Side-chain replacements in a minibinder against cytidylate kinase

The target was cytidylate kinase from Bacteroidaceae: MPSALLYQMIMQDYEAPLDKSLSYDDALFVAQSRVIRRLAAEKPCVIVGRCADYILKDRPHTLHIFLFGDMKSKTERVISEYGISAAQAPGKITQVDKSRKEHYFHYTGRQWGDSRNYHATFNTSLISTTQVTEALKRIYEEDV

The starting minibinder was: MDDDDDDDDDRRRRRRRRRRVIVIEADSDDAGDVAVRLKIMLGEIVVFVIKDDGDSFYEVEDE

All structures and binding changes described here were predicted by computation, and none was measured in the lab.

1. Relative to the starting design, S28N strengthened the predicted association with the target. In this binder loop, serine had only grazed the target's L67, K74 and T124, whereas asparagine rested against K74 and hydrogen-bonded to T124. The longer polar side chain probably reached partners that serine could not, although binder R19 and A26 lost hydrogen bonds elsewhere. This design became the baseline.

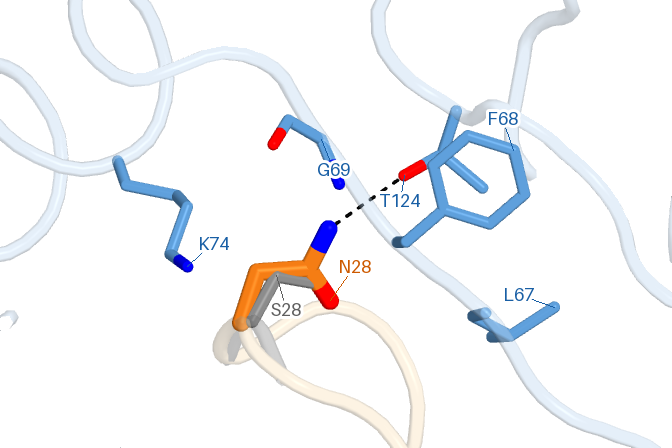
S28N, with the old side chain in gray, the new one in orange, and target residues including L67, K74 and T124 in blue. Only one of the repeated predictions is pictured each time, with dashes for its possible hydrogen bonds; some don't hold up in repeat predictions, and the text doesn't count them.

2. With D27L, predicted binding came out weaker than for the baseline. The loop aspartate had formed a salt bridge with target K74 and a hydrogen bond to the backbone of target G69. Leucine lay against the target's F66, F68 and W112 and removed a like-charge pairing with D97, but gave up those polar bonds. They were apparently worth more than a hydrophobic side chain here, and D27 stayed.

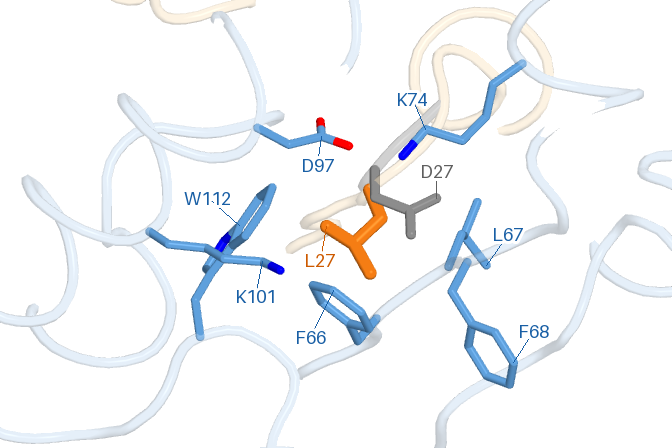
D27L among target residues F66, F68, K74, D97 and W112.

3. The computed effect of M41R on binding was neutral. On the binder's second helix, methionine had touched target T133, E134 and K137. Arginine made a salt bridge with E134 but also brought its positive charge near K137, so attraction and repulsion may have cancelled. The baseline kept M41.

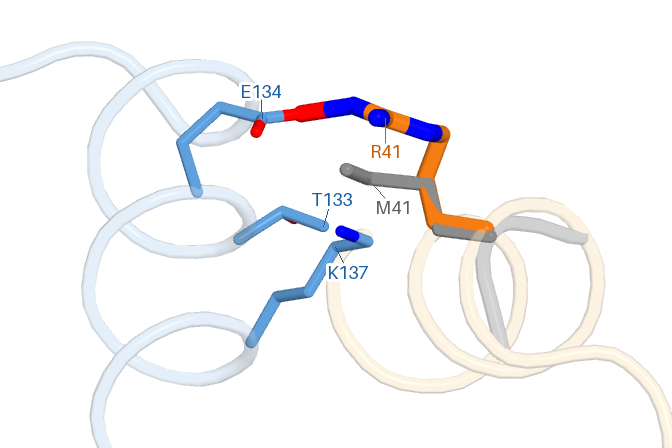
M41R beside target T133, E134 and K137.

4. For A35S+E44R+F48N, the predicted binding verdict was unfavorable. On the binder's second strand, N48 preserved the backbone bonds to target V46 and V48 but lost phenylalanine's contact with C45. In the helix, S35 only brushed target V46, where alanine had been seated, and R44 in the following loop found no stable partner. Putting polar groups against a hydrophobic surface was the likely cost, though no single replacement could be blamed. All were dropped.

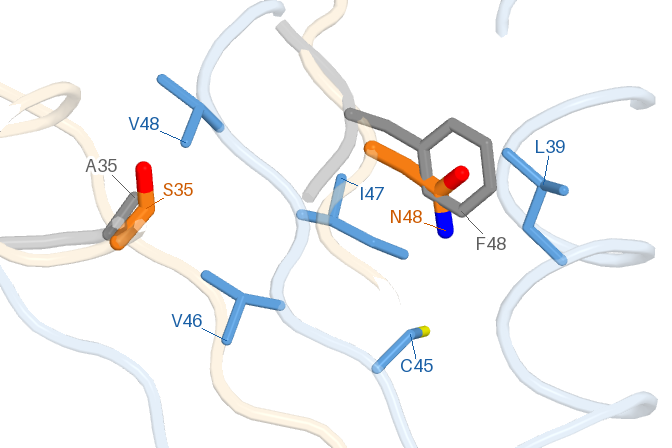
F48N and A35S with target L39, C45, V46 and V48.

5. Compared with the baseline, E25D+F48Y strengthened the modelled association. On the first strand, the shorter D25 kept the backbone pairing with target I65 and L67 and the hydrogen bond to W112, while trading its packing against W112 for contact with R50. Binder Y48 covered target L39 and C45 just as phenylalanine had. These small differences did not clearly explain the gain. Both replacements were carried forward.

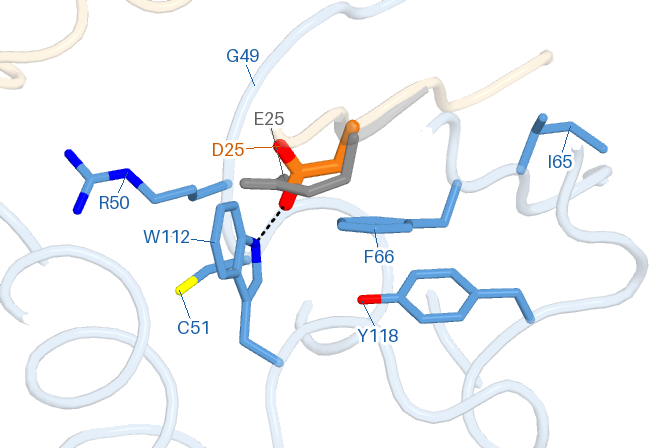
E25D near target G49, R50, F66 and W112.

6. With G32V+V46T+F57I, computed binding came out stronger than for the baseline. In the helix, V32 just reached target V48, where glycine had made no lasting contact. Binder T46 retained valine's contact with target K43 and its backbone bonds, and I57 on the third strand met the same target residues as phenylalanine had in the baseline: Q32, V35 and I36. Binder I22 also gained packing against target V46 and L63, so the interface may have settled more snugly as a whole. All three entered the baseline, with no one of them shown to be the cause.

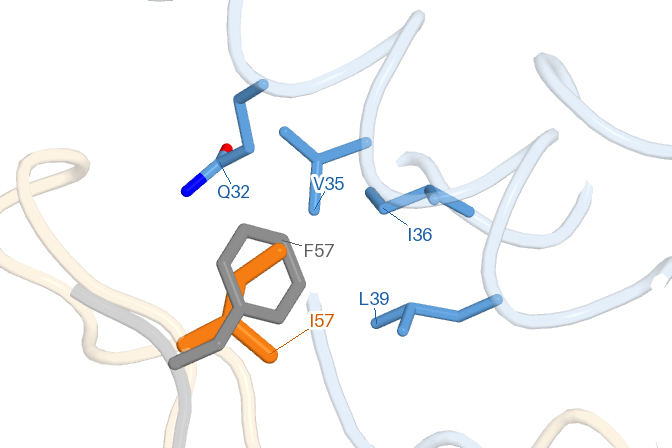
F57I against target Q32, V35, I36 and L39.

7. The predicted effect of V23A on binding was neutral. Alanine lost valine's contacts with target D53 and H64 but still touched A52 and held the backbone bonds to L63 and I65. This suggested that backbone pairing mattered more than side-chain bulk at this point of the first strand. V23 was retained.

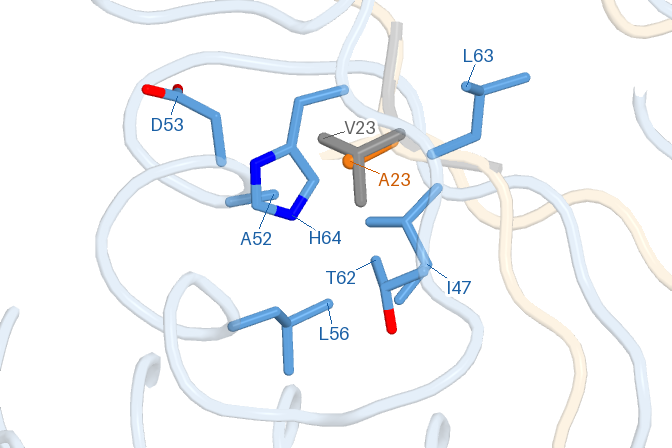
V23A with target A52, D53, L63 and H64.

8. For R37Q, the modelled binding verdict was neutral. From the helix, glutamine hydrogen-bonded to target T129 and T130 and leaned on T133 as arginine had, losing only the packing against T129. These uncharged partners seemed not to require a positive charge. The baseline kept R37.

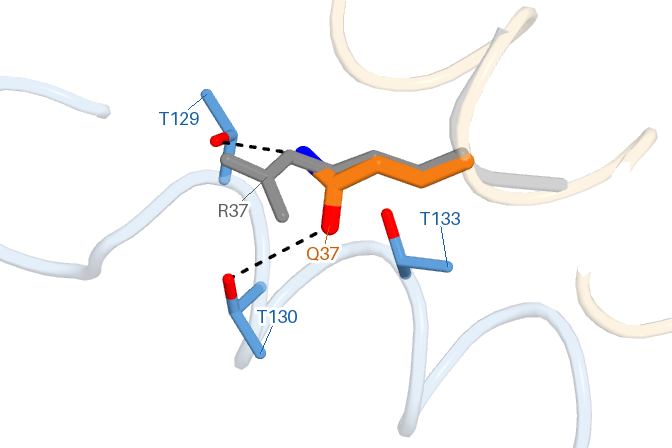
R37Q beside target T129, T130 and T133.

9. Relative to the baseline, R19S+R20F+M41R left the predicted association about the same. In the loop before the first strand, S19 gained a backbone hydrogen bond to target R59. Binder F20 spread across target H61, L63, Y140, D143 and V144, where arginine had offered only backbone pairing with C45. Binder R41 again sat near the opposite charges of target E134 and K137. The added contacts brought no evident benefit, and the set was not kept.

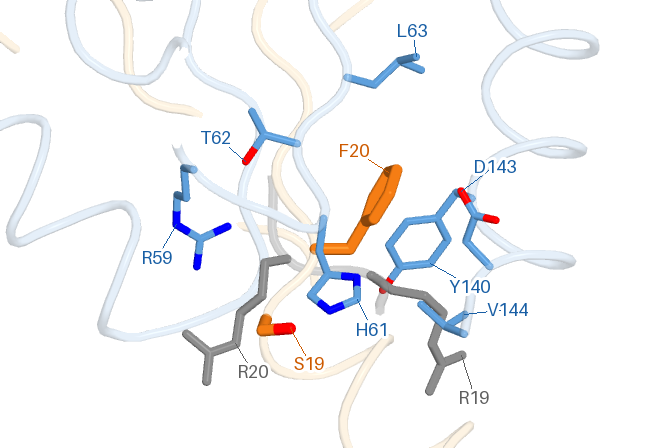
R20F and R19S with target R59, H61, L63, Y140 and D143.

10. With V32F+V34L+L42K, modelled binding came out weaker than for the baseline. All three positions lay in the second helix. F32 found no consistent partner, L34 exchanged target T129 for T133 and L136, and K42 kept target Y140 but lost K137 and E141. Binder I22 and A35 also came away from target V46. Extra bulk may have displaced the helix, or lysine may have been unwelcome near the positive target K137, but this step could not separate the two. The baseline stood.

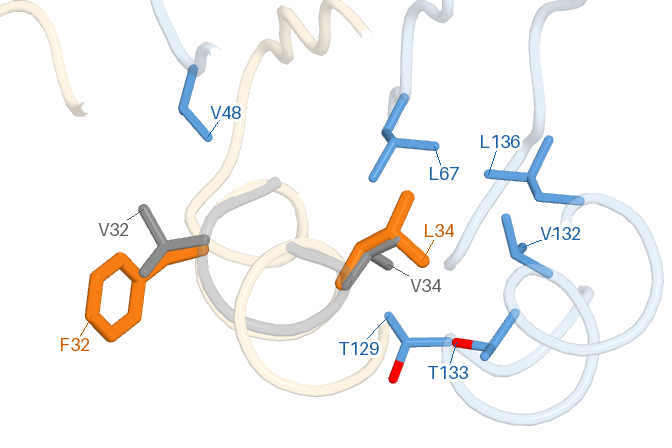
V34L and V32F with target V48, L67, T129, V132 and L136.

11. The computed effect of A26S on binding was neutral. At the end of the first strand, serine sat against target L67 just as alanine had. The adjoining binder loop gained backbone hydrogen bonds to target R77, while binder D30 lost its packing against target T124. The site appeared to accept either small residue, and A26 stayed.

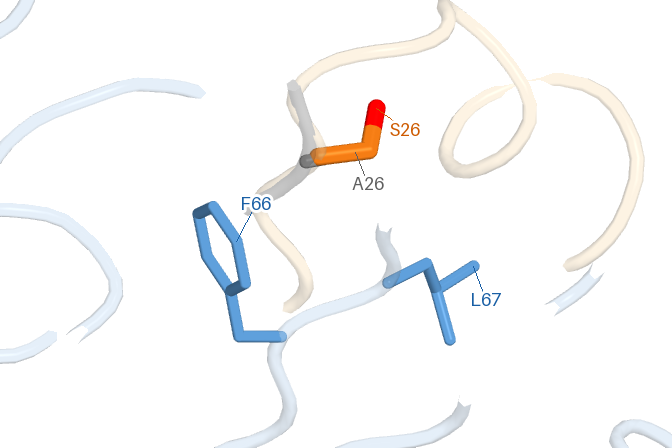
A26S next to target F66 and L67.

12. For D25E+N28S+T46V, which restored three starting residues, the predicted binding verdict was neutral. E25 regained packing against target W112, S28 lost the hydrogen bond to target T124, and binder V46 kept its backbone pairing but no longer touched target K43. Since S28N alone had helped in step 1, its value probably depended on the surrounding sequence, or other changes made up for its loss here. The baseline retained D25, N28 and T46.

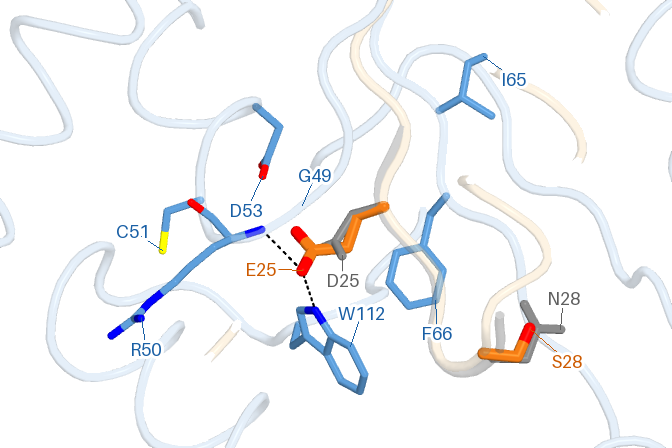
D25E and N28S with target G49, R50, D53, F66 and W112.

13. Against the baseline, I24M+E44R+Y48F did not appreciably alter the computed association. On the first strand, M24 held the backbone bonds to target I47 and G49 and the contact with I65, but lost isoleucine's packing against V46 and L67. Binder R44 only skimmed target P44, as glutamate had, and F48 matched tyrosine's contacts, hinting that the hydroxyl was dispensable. None was adopted.

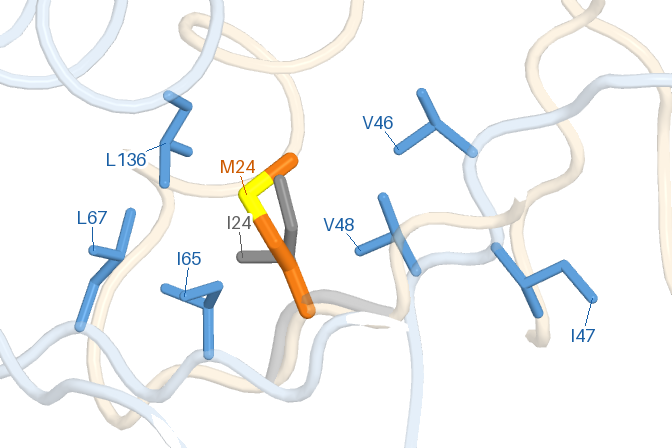
I24M among target V46, I47, I65 and L67.

14. With R20F+S56E, predicted binding came out about equal to the baseline. F20 again covered the patch around target H61, L63 and Y140, while binder I22 lost its contact with L63, so one contact may simply have displaced another. At binder loop position 56, glutamate hardly reached target Q32, much like serine. The pair was set aside.

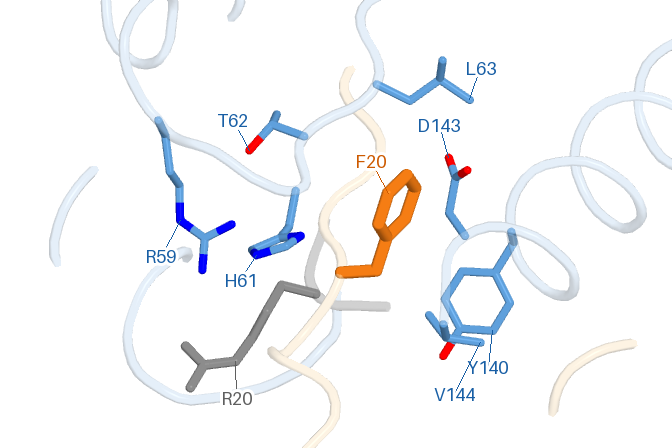
R20F with target H61, L63, Y140, D143 and V144.

15. The modelled effect of R19S+R20F+A26S on binding was neutral. The backbone of S19 bonded to target R59, F20 returned to the patch around target Y140, and S26 stayed on target L67. Meanwhile, binder I22 and I45 lost contact with target L63 and Y140, respectively. This again looked like packing being redistributed, and the baseline was unchanged.

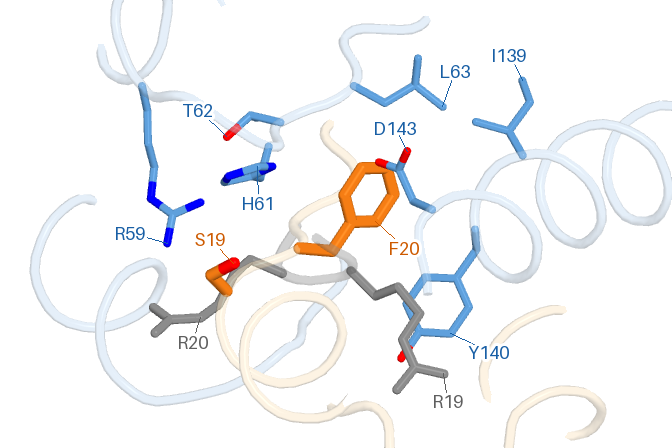
R20F and R19S near target R59, H61, L63 and Y140.

16. For D25E+A26T+V34F, the computed binding verdict was unfavorable. E25 added packing against target W112, T26 hydrogen-bonded to the backbone of target L67, and F34 extended valine's contacts to target T133 and L136. However, binder I22 lost target V46, and binder N28 lost its bond to target T124. As in step 10, a larger residue at position 34 accompanied a setback, which suggested crowding, although neither step isolated it. These replacements were discarded.

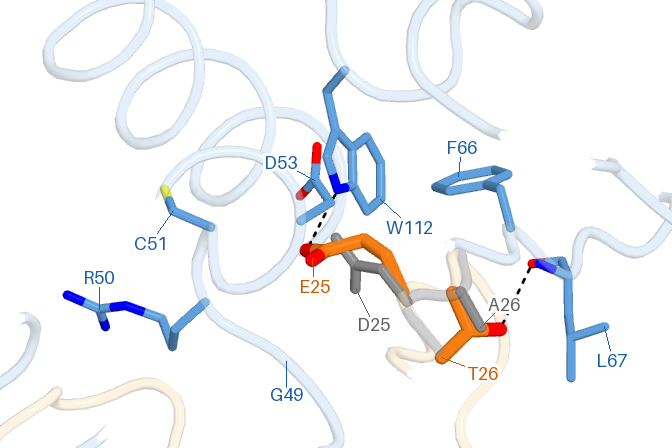
D25E and A26T with target G49, D53, F66, L67 and W112.

17. Relative to the baseline, R37Q+L42I left the predicted association essentially unchanged. Q37 once more preserved the hydrogen bonds to target T129 and T130. Further along the helix, I42 lost leucine's contact with target E141 but remained against K137 and Y140, so a similar hydrophobic side chain seemed sufficient. Neither was carried forward.

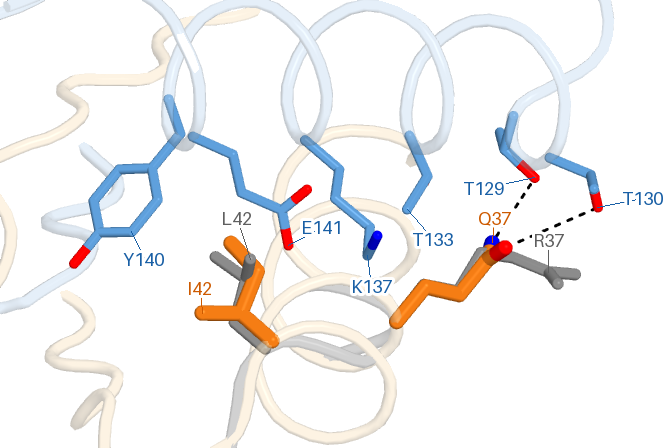
R37Q and L42I along target T129, T130, K137 and Y140.

The best design was the one from step 6, carrying E25D+S28N+G32V+V46T+F48Y+F57I, and its predicted binding was far better than that of the start. Its sequence was: MDDDDDDDDDRRRRRRRRRRVIVIDADNDDAVDVAVRLKIMLGEITVYVIKDDGDSIYEVEDE

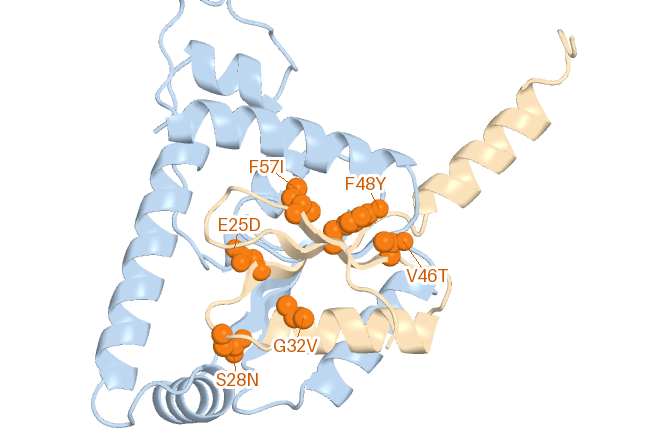
The final complex, with the target in pale blue, the binder in pale orange, and side chains that differ from the start as orange spheres.

Overall, the predictions favored a binder that paired its strands with the target's. Binder residues 20 to 27 made backbone bonds along target C45 to G49 and L63 to L67, while binder residues 46, 48 and 50 paired along target P44 to V48. That pairing tolerated alanine at binder position 23, serine at 26 and, alongside other replacements, methionine at 24 and either acidic residue at 25. The clearest side-chain preference was for aspartate over leucine at 27, facing target K74 and G69. Asparagine at 28 helped when first introduced, though a later combination did as well without it.

Around those strands, the favored designs had an aromatic ring at binder position 48 over target L39 and C45, compact hydrophobic residues at 34 and 35, and leucine or isoleucine at 42 against target K137 and Y140. Either arginine or glutamine at 37 served target T129 and T130, and binder V32, T46 and I57 were favored as a group. The changes to avoid were leucine at 27 and, on the less certain evidence of combined replacements, extra bulk at 32 and 34, small polar residues at 35 and 48, and lysine at 42. Extra packing at position 20 or a salt bridge from position 41 brought no predicted gain.